Mutating a nanobody against a bacterial inorganic diphosphatase

The surface covered by the binder was a stretch of strands and adjoining loops on a bacterial inorganic diphosphatase, the enzyme that hydrolyses pyrophosphate. It mixed aromatic and aliphatic side chains with clusters of charged ones. All structures and binding outcomes here were computed, and none was measured.

Target: MVSMFTKAIDFLGKTVSVHIDRPLHTKHPKHGWVYELNYGFVPHTKSPDREELDVYVIGVNKPVEKFAGVCVTIIHRTNDDDNKLIVVSEDQKEYY

Starting nanobody: QVQLVETGGGLVQAGGSLRLSCAASGNIFRENDMGWFRQAPGKQRELVAAILQISTAGYADSVKGRFTISRDNTKGSVYLQMNSLKPEDTAVYYCAAGRITRLKFIFDYWGRGTQVTVSS

Predicted starting complex, target first:
């Protein structure tokens, strides 16, 4: 069986290139909530919710639009349709 | 059934402080982002603060610098420390659990609410 969806687990421990479309300190245009982390996605991926695989970038204290780092963990939900990667800089991976 | 239970509401003078607590039953706490919403009479429910599964917090502009959300993963509890309270903060405060994504805020689980009244 070949899955059509990206498996988040395949990124664990690997360097991941991330595009950030919710940079640190920016406000969500609809809800007004301020993102206190860089939030983005892995380009060219497809999650079951038909969007790219989501990524939290942790430990970067300024807004960025692109980032490359190490996937140190995966956030799962019981229904598995909204998994997220946690990506940190290479020099911070030991703290996670 | 999943249950979120808020405590800590009450009457307080302007300039005062309150700490709200929310206990989550079952596995809901571990698997969700958590939030505090409020609703004043005649107004729509609004997000006050939210805290991700990874403990990163965010706030509405009207409360930033005065309110602090936190979570205790060991106890399965979420807190809202409310300082420098104003009469405008008077509302029913609801604990909620759900998902904050790049695209959507989806909160599926709600407590019954706790009243906060700030007198001048």
């Amino acid at each position: 069986m070949v899955s059509m969806f990206t498996k988040a687990i395949d990124f664990l421990g690997k360097t991941v290139s991330v595009h950030i479309d919710r940079p640190l300190h920016t406000k969500h245009p609809k809800h007004g909530w301020v993102y206190e982390l860089n939030y983005g996605f892995v380009p060219h991926t497809k999650s079951p919710d038909r969007e790219e695989l989501d990524v939290y970038v942790i430990g970067v204290n300024k807004p960025v639009e692109k980032f490359a780092g190490v996937c140190v963990t995966i956030i799962h939900r019981t229904n598995d349709d909204d998994n997220k990667l946690i990506v940190v800089s290479e020099d911070q991976k030991e703290y996670y | 059934q999943v249950q979120l239970v808020e405590t800590g509401g009450g009457l307080v003078q302007a300039g005062g402080s309150l700490r709200l607590s929310c206990a989550a039953s079952g596995n809901i706490f571990r698997e969700n982002d958590m939030g505090w919403f409020r609703q004043a009479p005649g107004k729509q429910r609004e997000l006050v603060a939210a805290i991700l599964q990874i403990s990163t917090a965010g706030y509405a502009d009207s409360v930033k610098g005065r309110f602090t959300i936190s979570r205790d993963n060991t106890k399965g509890s979420v807190y809202l420390q409310m300082n420098s309270l104003k009469p405008e903060d008077t509302a029913v405060y609801y604990c909620a659990a759900g998902r904050i994504t790049r695209l959507k805020f989806i909160f599926d689980y709600w407590g019954r609410g706790t009243q906060v009244t700030v007198s001048s």

Numbering ran sequentially along each chain and followed no antibody scheme. At the start, the binder's CDR1 met the target's R77 and T78, and its CDR2 lay across the target's W33, L37, Y56 and I58. From CDR3, the binder's R102 reached the target's D21, E52 and D54. Each candidate was made from the incumbent, the best design so far, and compared with it. Mutations always refer to the binder.

G98Y/L103F seemed to diminish predicted affinity sharply. In CDR3, G98 had grazed the target's R77 and L103 had rested against its E51. The candidate could not be placed reliably, so crowding by the new rings was only a possible explanation.

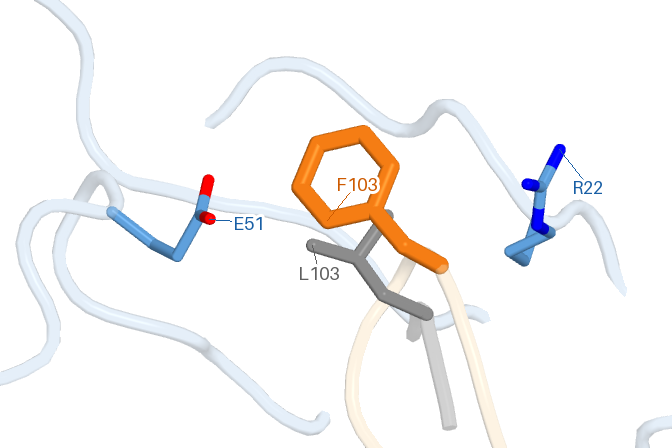
L103F near the target's R22 and E51, with the old side chain in gray, the new one in orange and target residues in blue. Dashes in these pictures mark polar contacts in a single prediction; the text goes by what most predictions agree on, which may be fewer bonds.

Following N32D/R99K, the binder was expected to bind about as tightly as the incumbent, which stayed. In CDR1, D32 turned a hydrogen bond with the target's R77 into a salt bridge. K99 kept the bridge to the target's D82 and added one to D80, but remained near the like charge of R77. Lost contacts with the target's I75, W33 and R22 may have offset the gains.

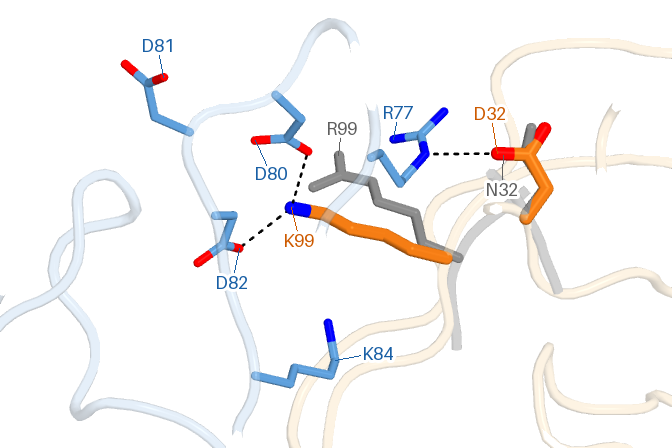
R99K and N32D with the target's R77, D80, D82 and K84.

With A50V/Y59R, the modelled grip was worse. Both sites lay in CDR2 by the target's W33, which A50 had pressed against and Y59 had only brushed. No dependable structure emerged to show which mutation was responsible.

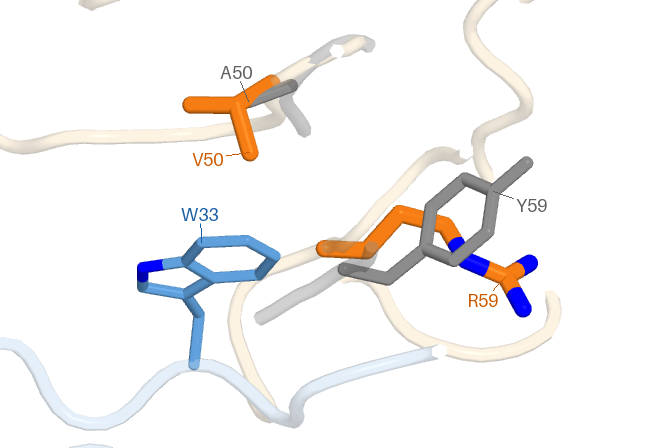
Y59R and A50V beside the target's W33.

For T56H/A57H, the computed outcome was negative for binding. H56 left the target's E36 for the hydrophobic L37 and I58, perhaps poor company for a polar ring, while H57 stayed marginal. The binder's R102 also lost its hydrogen bond to the target's G40 backbone.

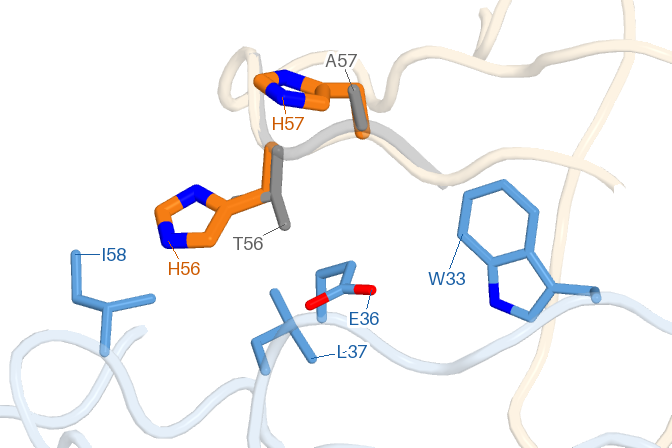
T56H and A57H with the target's W33, E36, L37 and I58.

The CDR2 pair Q53R/G58S outperformed the incumbent in the prediction and replaced it. Q53 had hardly reached the target, whereas R53 hydrogen-bonded to the backbone of its H76. S58 traded glycine's backbone hydrogen bond with the target's W33 for side-on contact with that residue and a hydrogen bond to the V34 backbone. Either gain could have accounted for the result.

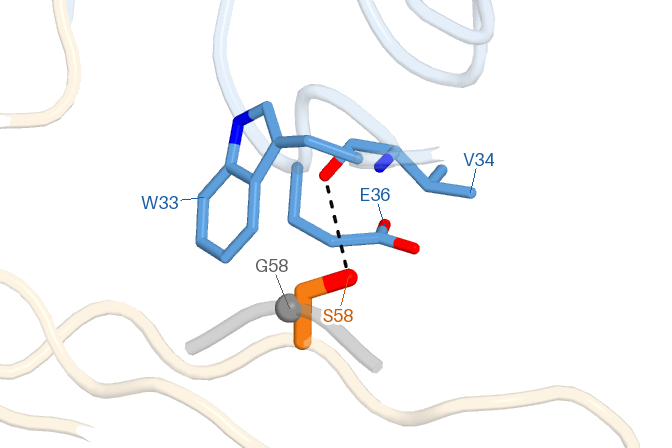
G58S beside the target's W33, V34 and E36.

R99F/F105L seemed to lower predicted affinity. F99 removed a like-charge pairing with the target's R77 and lay against R77 and K84, while L105 still touched the target's H31 and W33. The binder's E31 and R102 each lost a hydrogen bond, however, and leucine may have suited the target's rings less well than an aromatic side chain.

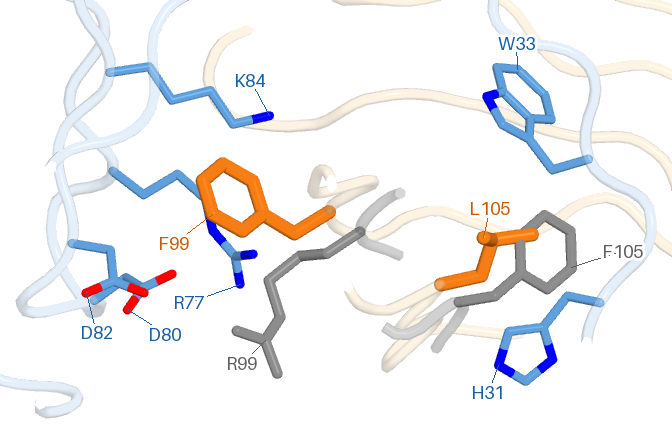
R99F and F105L with the target's H31, W33, R77 and K84.

After I100V/L103S, binding was expected to stay about level, and the incumbent was retained. V100 still met the target's W33, and S103 replaced leucine's contact with the target's E51 by a hydrogen bond. Neither CDR3 site appeared to need its full hydrophobic bulk.

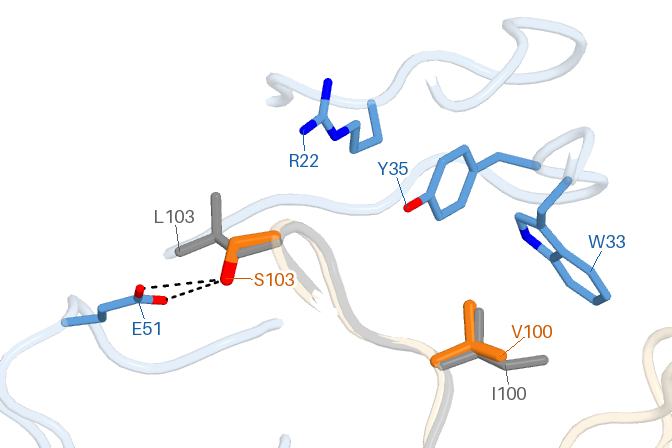
I100V and L103S with the target's W33 and E51.

With S58P/R102K, the predicted grip was far worse, and the binder's placement became uncertain. R102 had lain against the target's Y39 and F41 while forming salt bridges to D21 and D54. Lysine kept the charge but lacked the flat guanidinium group and its spread of hydrogen-bond donors. Proline, meanwhile, removed the hydroxyl of S58, so either change could have done the damage.

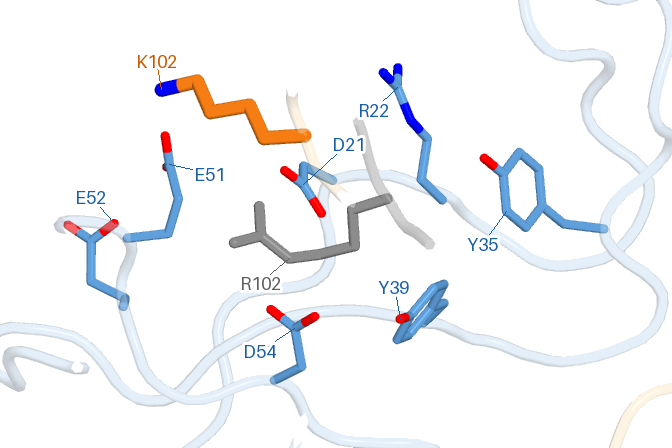
R102K laid onto the earlier design's pose, near the target's D21, Y39 and D54.

L52I/I100Y was computed to be strongly negative for binding. The binder's L52 had sat against the target's W33 and Y56, and I100 also against W33. Altered branching or a bulky ring may have spoiled that fit, but no trustworthy complex was available to check.

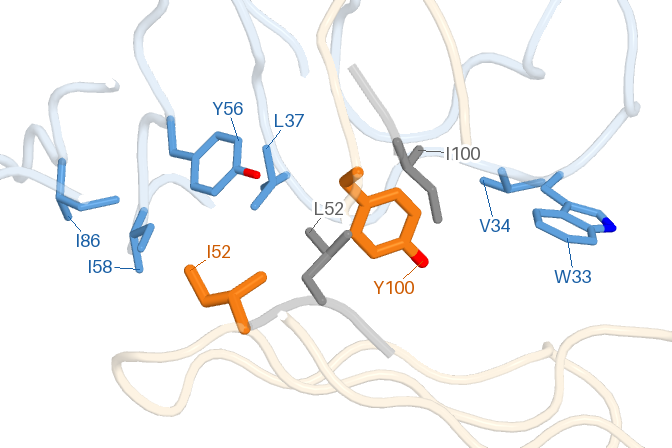
L52I and I100Y near the target's W33, L37 and Y56.

I100E/T101S fell far below the incumbent in predicted binding. E100 left the target's W33 for Y35 and Y39, hydrogen-bonding to Y35 and, through its backbone, to K84. S101 lost threonine's backbone hydrogen bond to the target's Y35, and the binder's E31 lost one to R77. With gains and losses mixed, the contacts did not explain so large a drop.

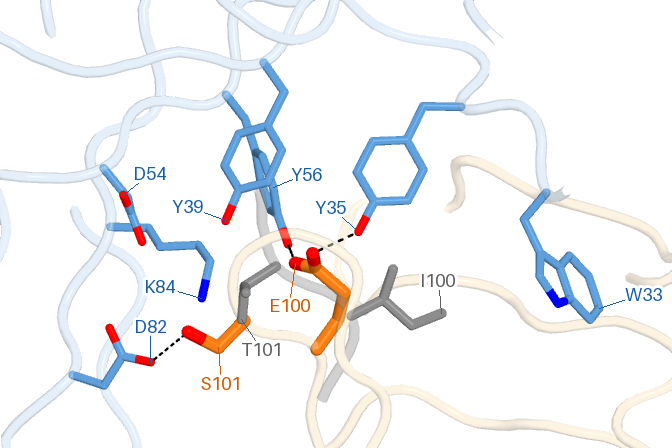
I100E and T101S with the target's W33, Y35, Y39 and K84.

K104E/F105Y seemed to enhance predicted affinity, and this candidate became the incumbent. K104 had made no lasting contact, and E104 only skimmed the target's H28 and H31. Y105 kept the ring contacts with H31 and W33 and added a hydrogen bond to the W33 backbone, while the binder's L103 gained a backbone hydrogen bond to H28. The added hydroxyl and an acid beside this histidine- and lysine-rich stretch were both plausible contributors.

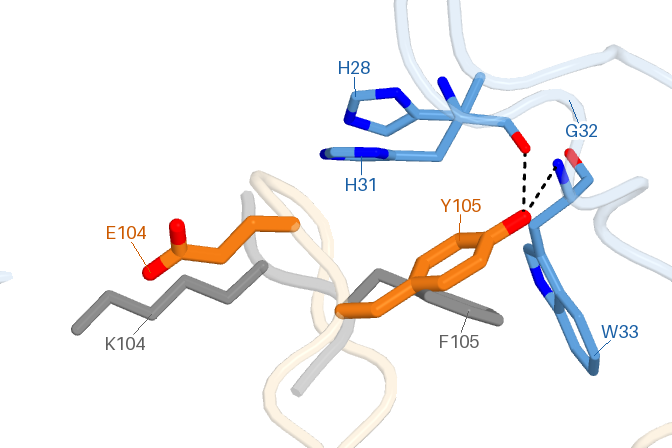
F105Y and K104E with the target's H28, H31 and W33.

Following I54T/L103I, the binder was expected to bind far less tightly, with no settled position on the target. Threonine put a smaller, polar group where I54 had met the target's Y56 and I75. Isoleucine's branching near the backbone might also have disturbed the hydrogen bond from position 103 to the target's H28.

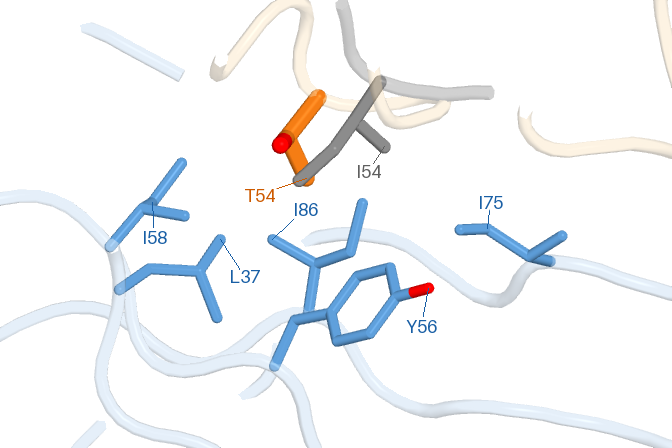
I54T among the target's L37, Y56, I58, I75 and I86.

With E31G/D33V in CDR1, the modelled grip was much worse, and the complex was too uncertain to read. E31 had leaned on and hydrogen-bonded to the target's R77 and T78, and glycine left no side chain for that role. D33 had scarcely met the target's Y56, though it might have helped shape its own loop.

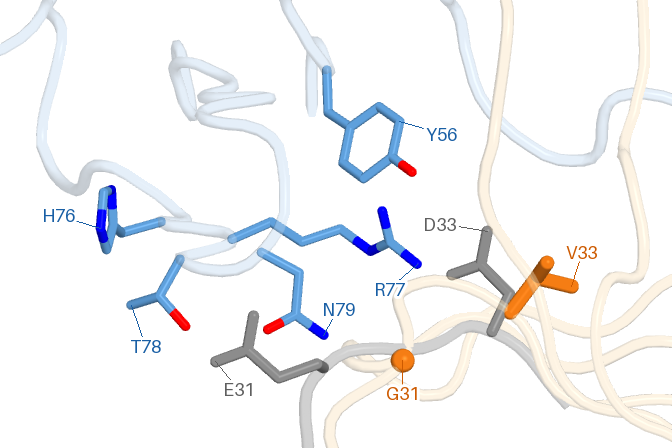
E31G and D33V laid onto the earlier design's pose, near the target's Y56, R77 and T78.

The computed outcome of R102W/Y105I was strongly negative. W102 still lay against the target's D21, Y39, G40 and F41 and hydrogen-bonded to D54, but the salt bridges were gone. I105 touched the target's H31 and W33 without tyrosine's hydrogen bond. Filling these sites was apparently insufficient without their polar interactions.

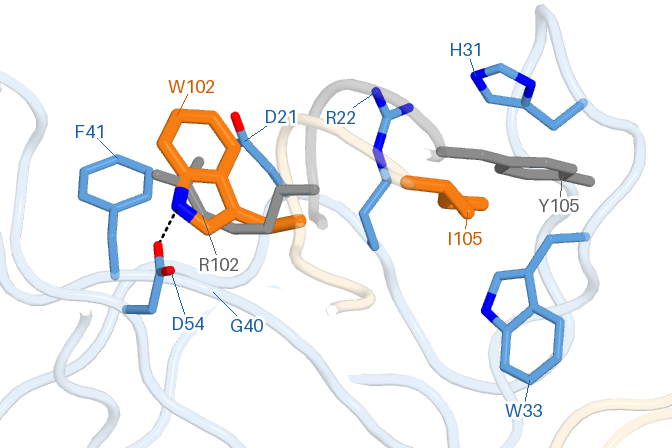
R102W and Y105I with the target's D21, H31, W33, F41 and D54.

S58T/R102H trailed the incumbent badly in the prediction and yielded no credible complex. Histidine, short and mostly neutral, was unlikely to reproduce arginine's bridges to the target's D21 and D54. Threonine's extra methyl beside the target's W33 could also have contributed.

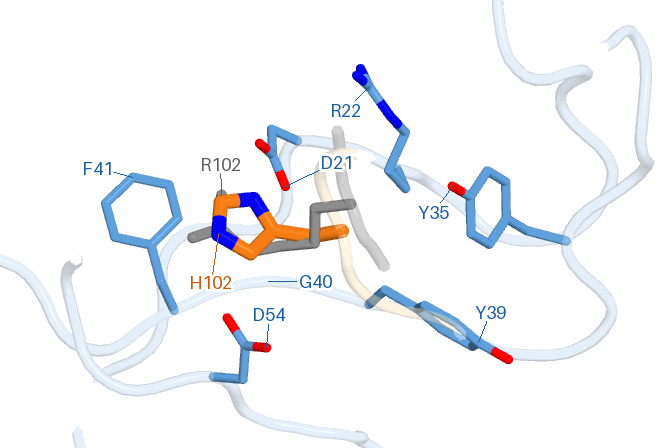
R102H near the target's D21, Y39, F41 and D54.

T56I/I100E seemed to raise predicted affinity and was carried forward. I56 kept threonine's contacts with the target's E36 and L37, offering L37 a more hydrophobic partner. E100 left W33 to lie against the target's Y35 and Y39, hydrogen-bonding to H28 and Y56 and, through its backbone, to Y39 and K84. The binder's R53 lost its bond to H76 and came near the like charge of K84. I100E had earlier fared badly alongside T101S, so its value probably depended on context, such as keeping T101 or the intervening K104E/F105Y.

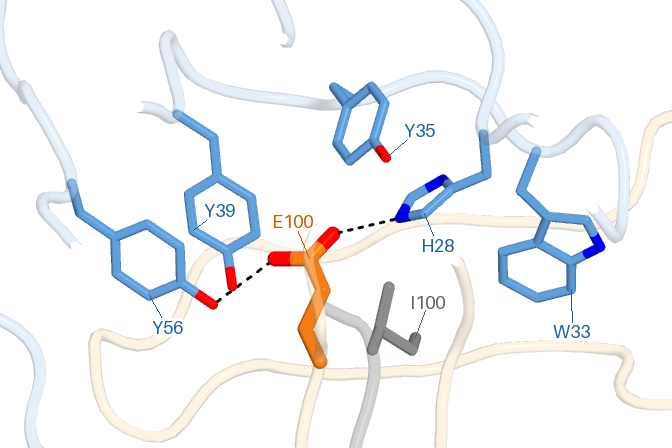
I100E with the target's H28, W33, Y35, Y39 and Y56.

After Y59W/L103P, much weaker binding was expected. W59 remained peripheral. L103 had by now come to touch the target's P29 and share a backbone hydrogen bond with K30, and P103 lost both, making a backbone bond to H28 instead. Proline's rigidity and missing amide hydrogen offered a likely reason.

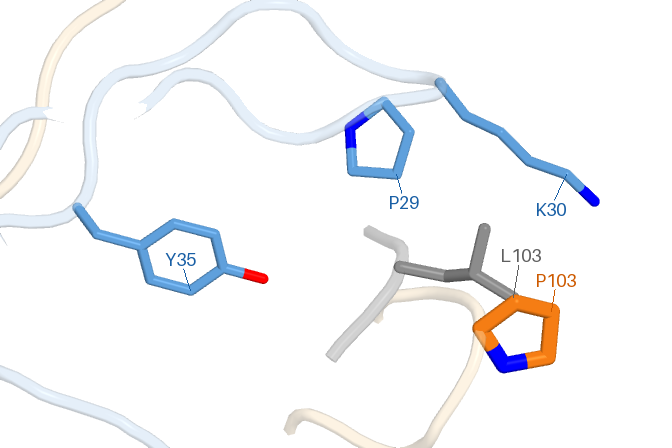
L103P beside the target's P29, K30 and Y35.

With E100F/T101L, the predicted grip was far worse. F100 returned to the target's W33 and kept the backbone bond to Y39, but gave up the hydrogen bonds to H28, Y56 and K84. L101 made only glancing contacts. Losing that polar network plausibly mattered, although both variants that replaced T101 had fared badly.

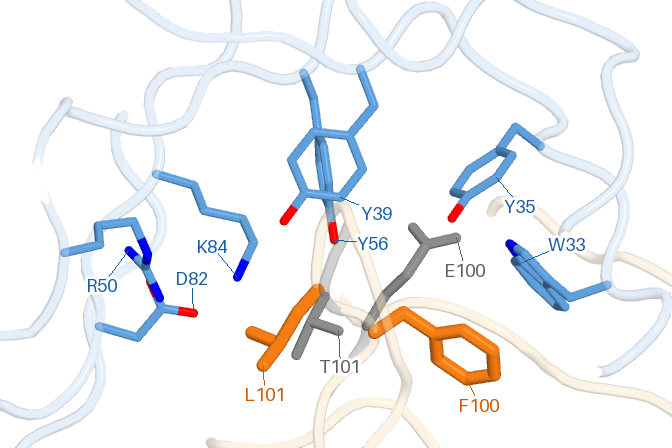
E100F and T101L with the target's W33, Y35, Y39, Y56 and K84.

N32R/S58D was computed to be strongly negative, and no reliable placement was found. N32 had hydrogen-bonded to the target's R77, so arginine there risked repulsion. Aspartate at 58 would have put a charge against the target's W33 and near its acidic E36.

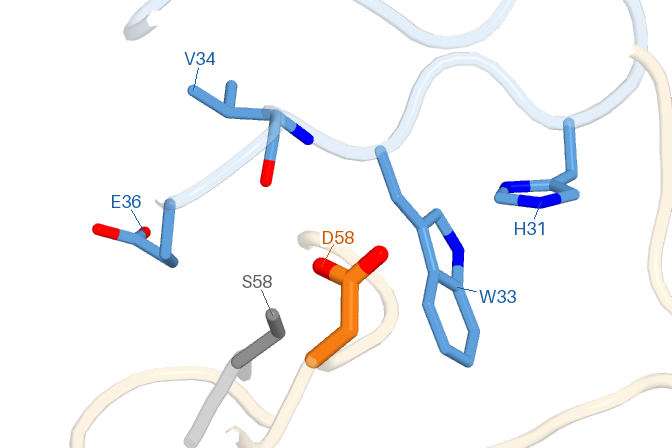
S58D near the target's H31, W33, V34 and E36.

The best design overall carried Q53R/T56I/G58S/I100E/K104E/F105Y. Its predicted binding was far better than that of the start, and its interface was modelled with confidence.

Final nanobody: QVQLVETGGGLVQAGGSLRLSCAASGNIFRENDMGWFRQAPGKQRELVAAILRISIASYADSVKGRFTISRDNTKGSVYLQMNSLKPEDTAVYYCAAGRETRLEYIFDYWGRGTQVTVSS

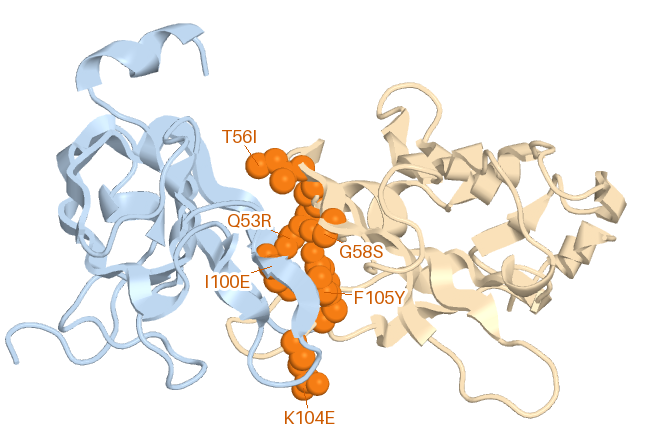
The final complex, with the target in pale blue, the binder in pale orange and side chains that differ from the start as orange spheres.

The predictions favored a binder with arginine at 102, bridging the target's D21 and D54 while lying against Y39 and F41. They favored glutamate at 100, with T101 retained, to hydrogen-bond to the target's H28 and Y56. Next to these, they favored a residue at 103 able to bond through its backbone to the target's K30, glutamate at 104 to form a salt bridge with that lysine, and tyrosine at 105 against H31.

In CDR2, the preference was for aliphatic side chains at 52, 54 and 56 over the target's Y56, I86 and L37, arginine at 53 against I75, and a small serine at 58 against W33. Around the target's R77 and T78, it was for acidic or neutral polar partners such as the binder's E31, N32 and D108, with a basic residue at 99 reaching D80 and D82.

The predictions argued against replacing R102, stripping the side chain from 31, placing a positive charge at 32, making 54 polar, putting proline at 103, or crowding the target's W33. Every candidate changed two positions together, so each of these single-position preferences remained an inference.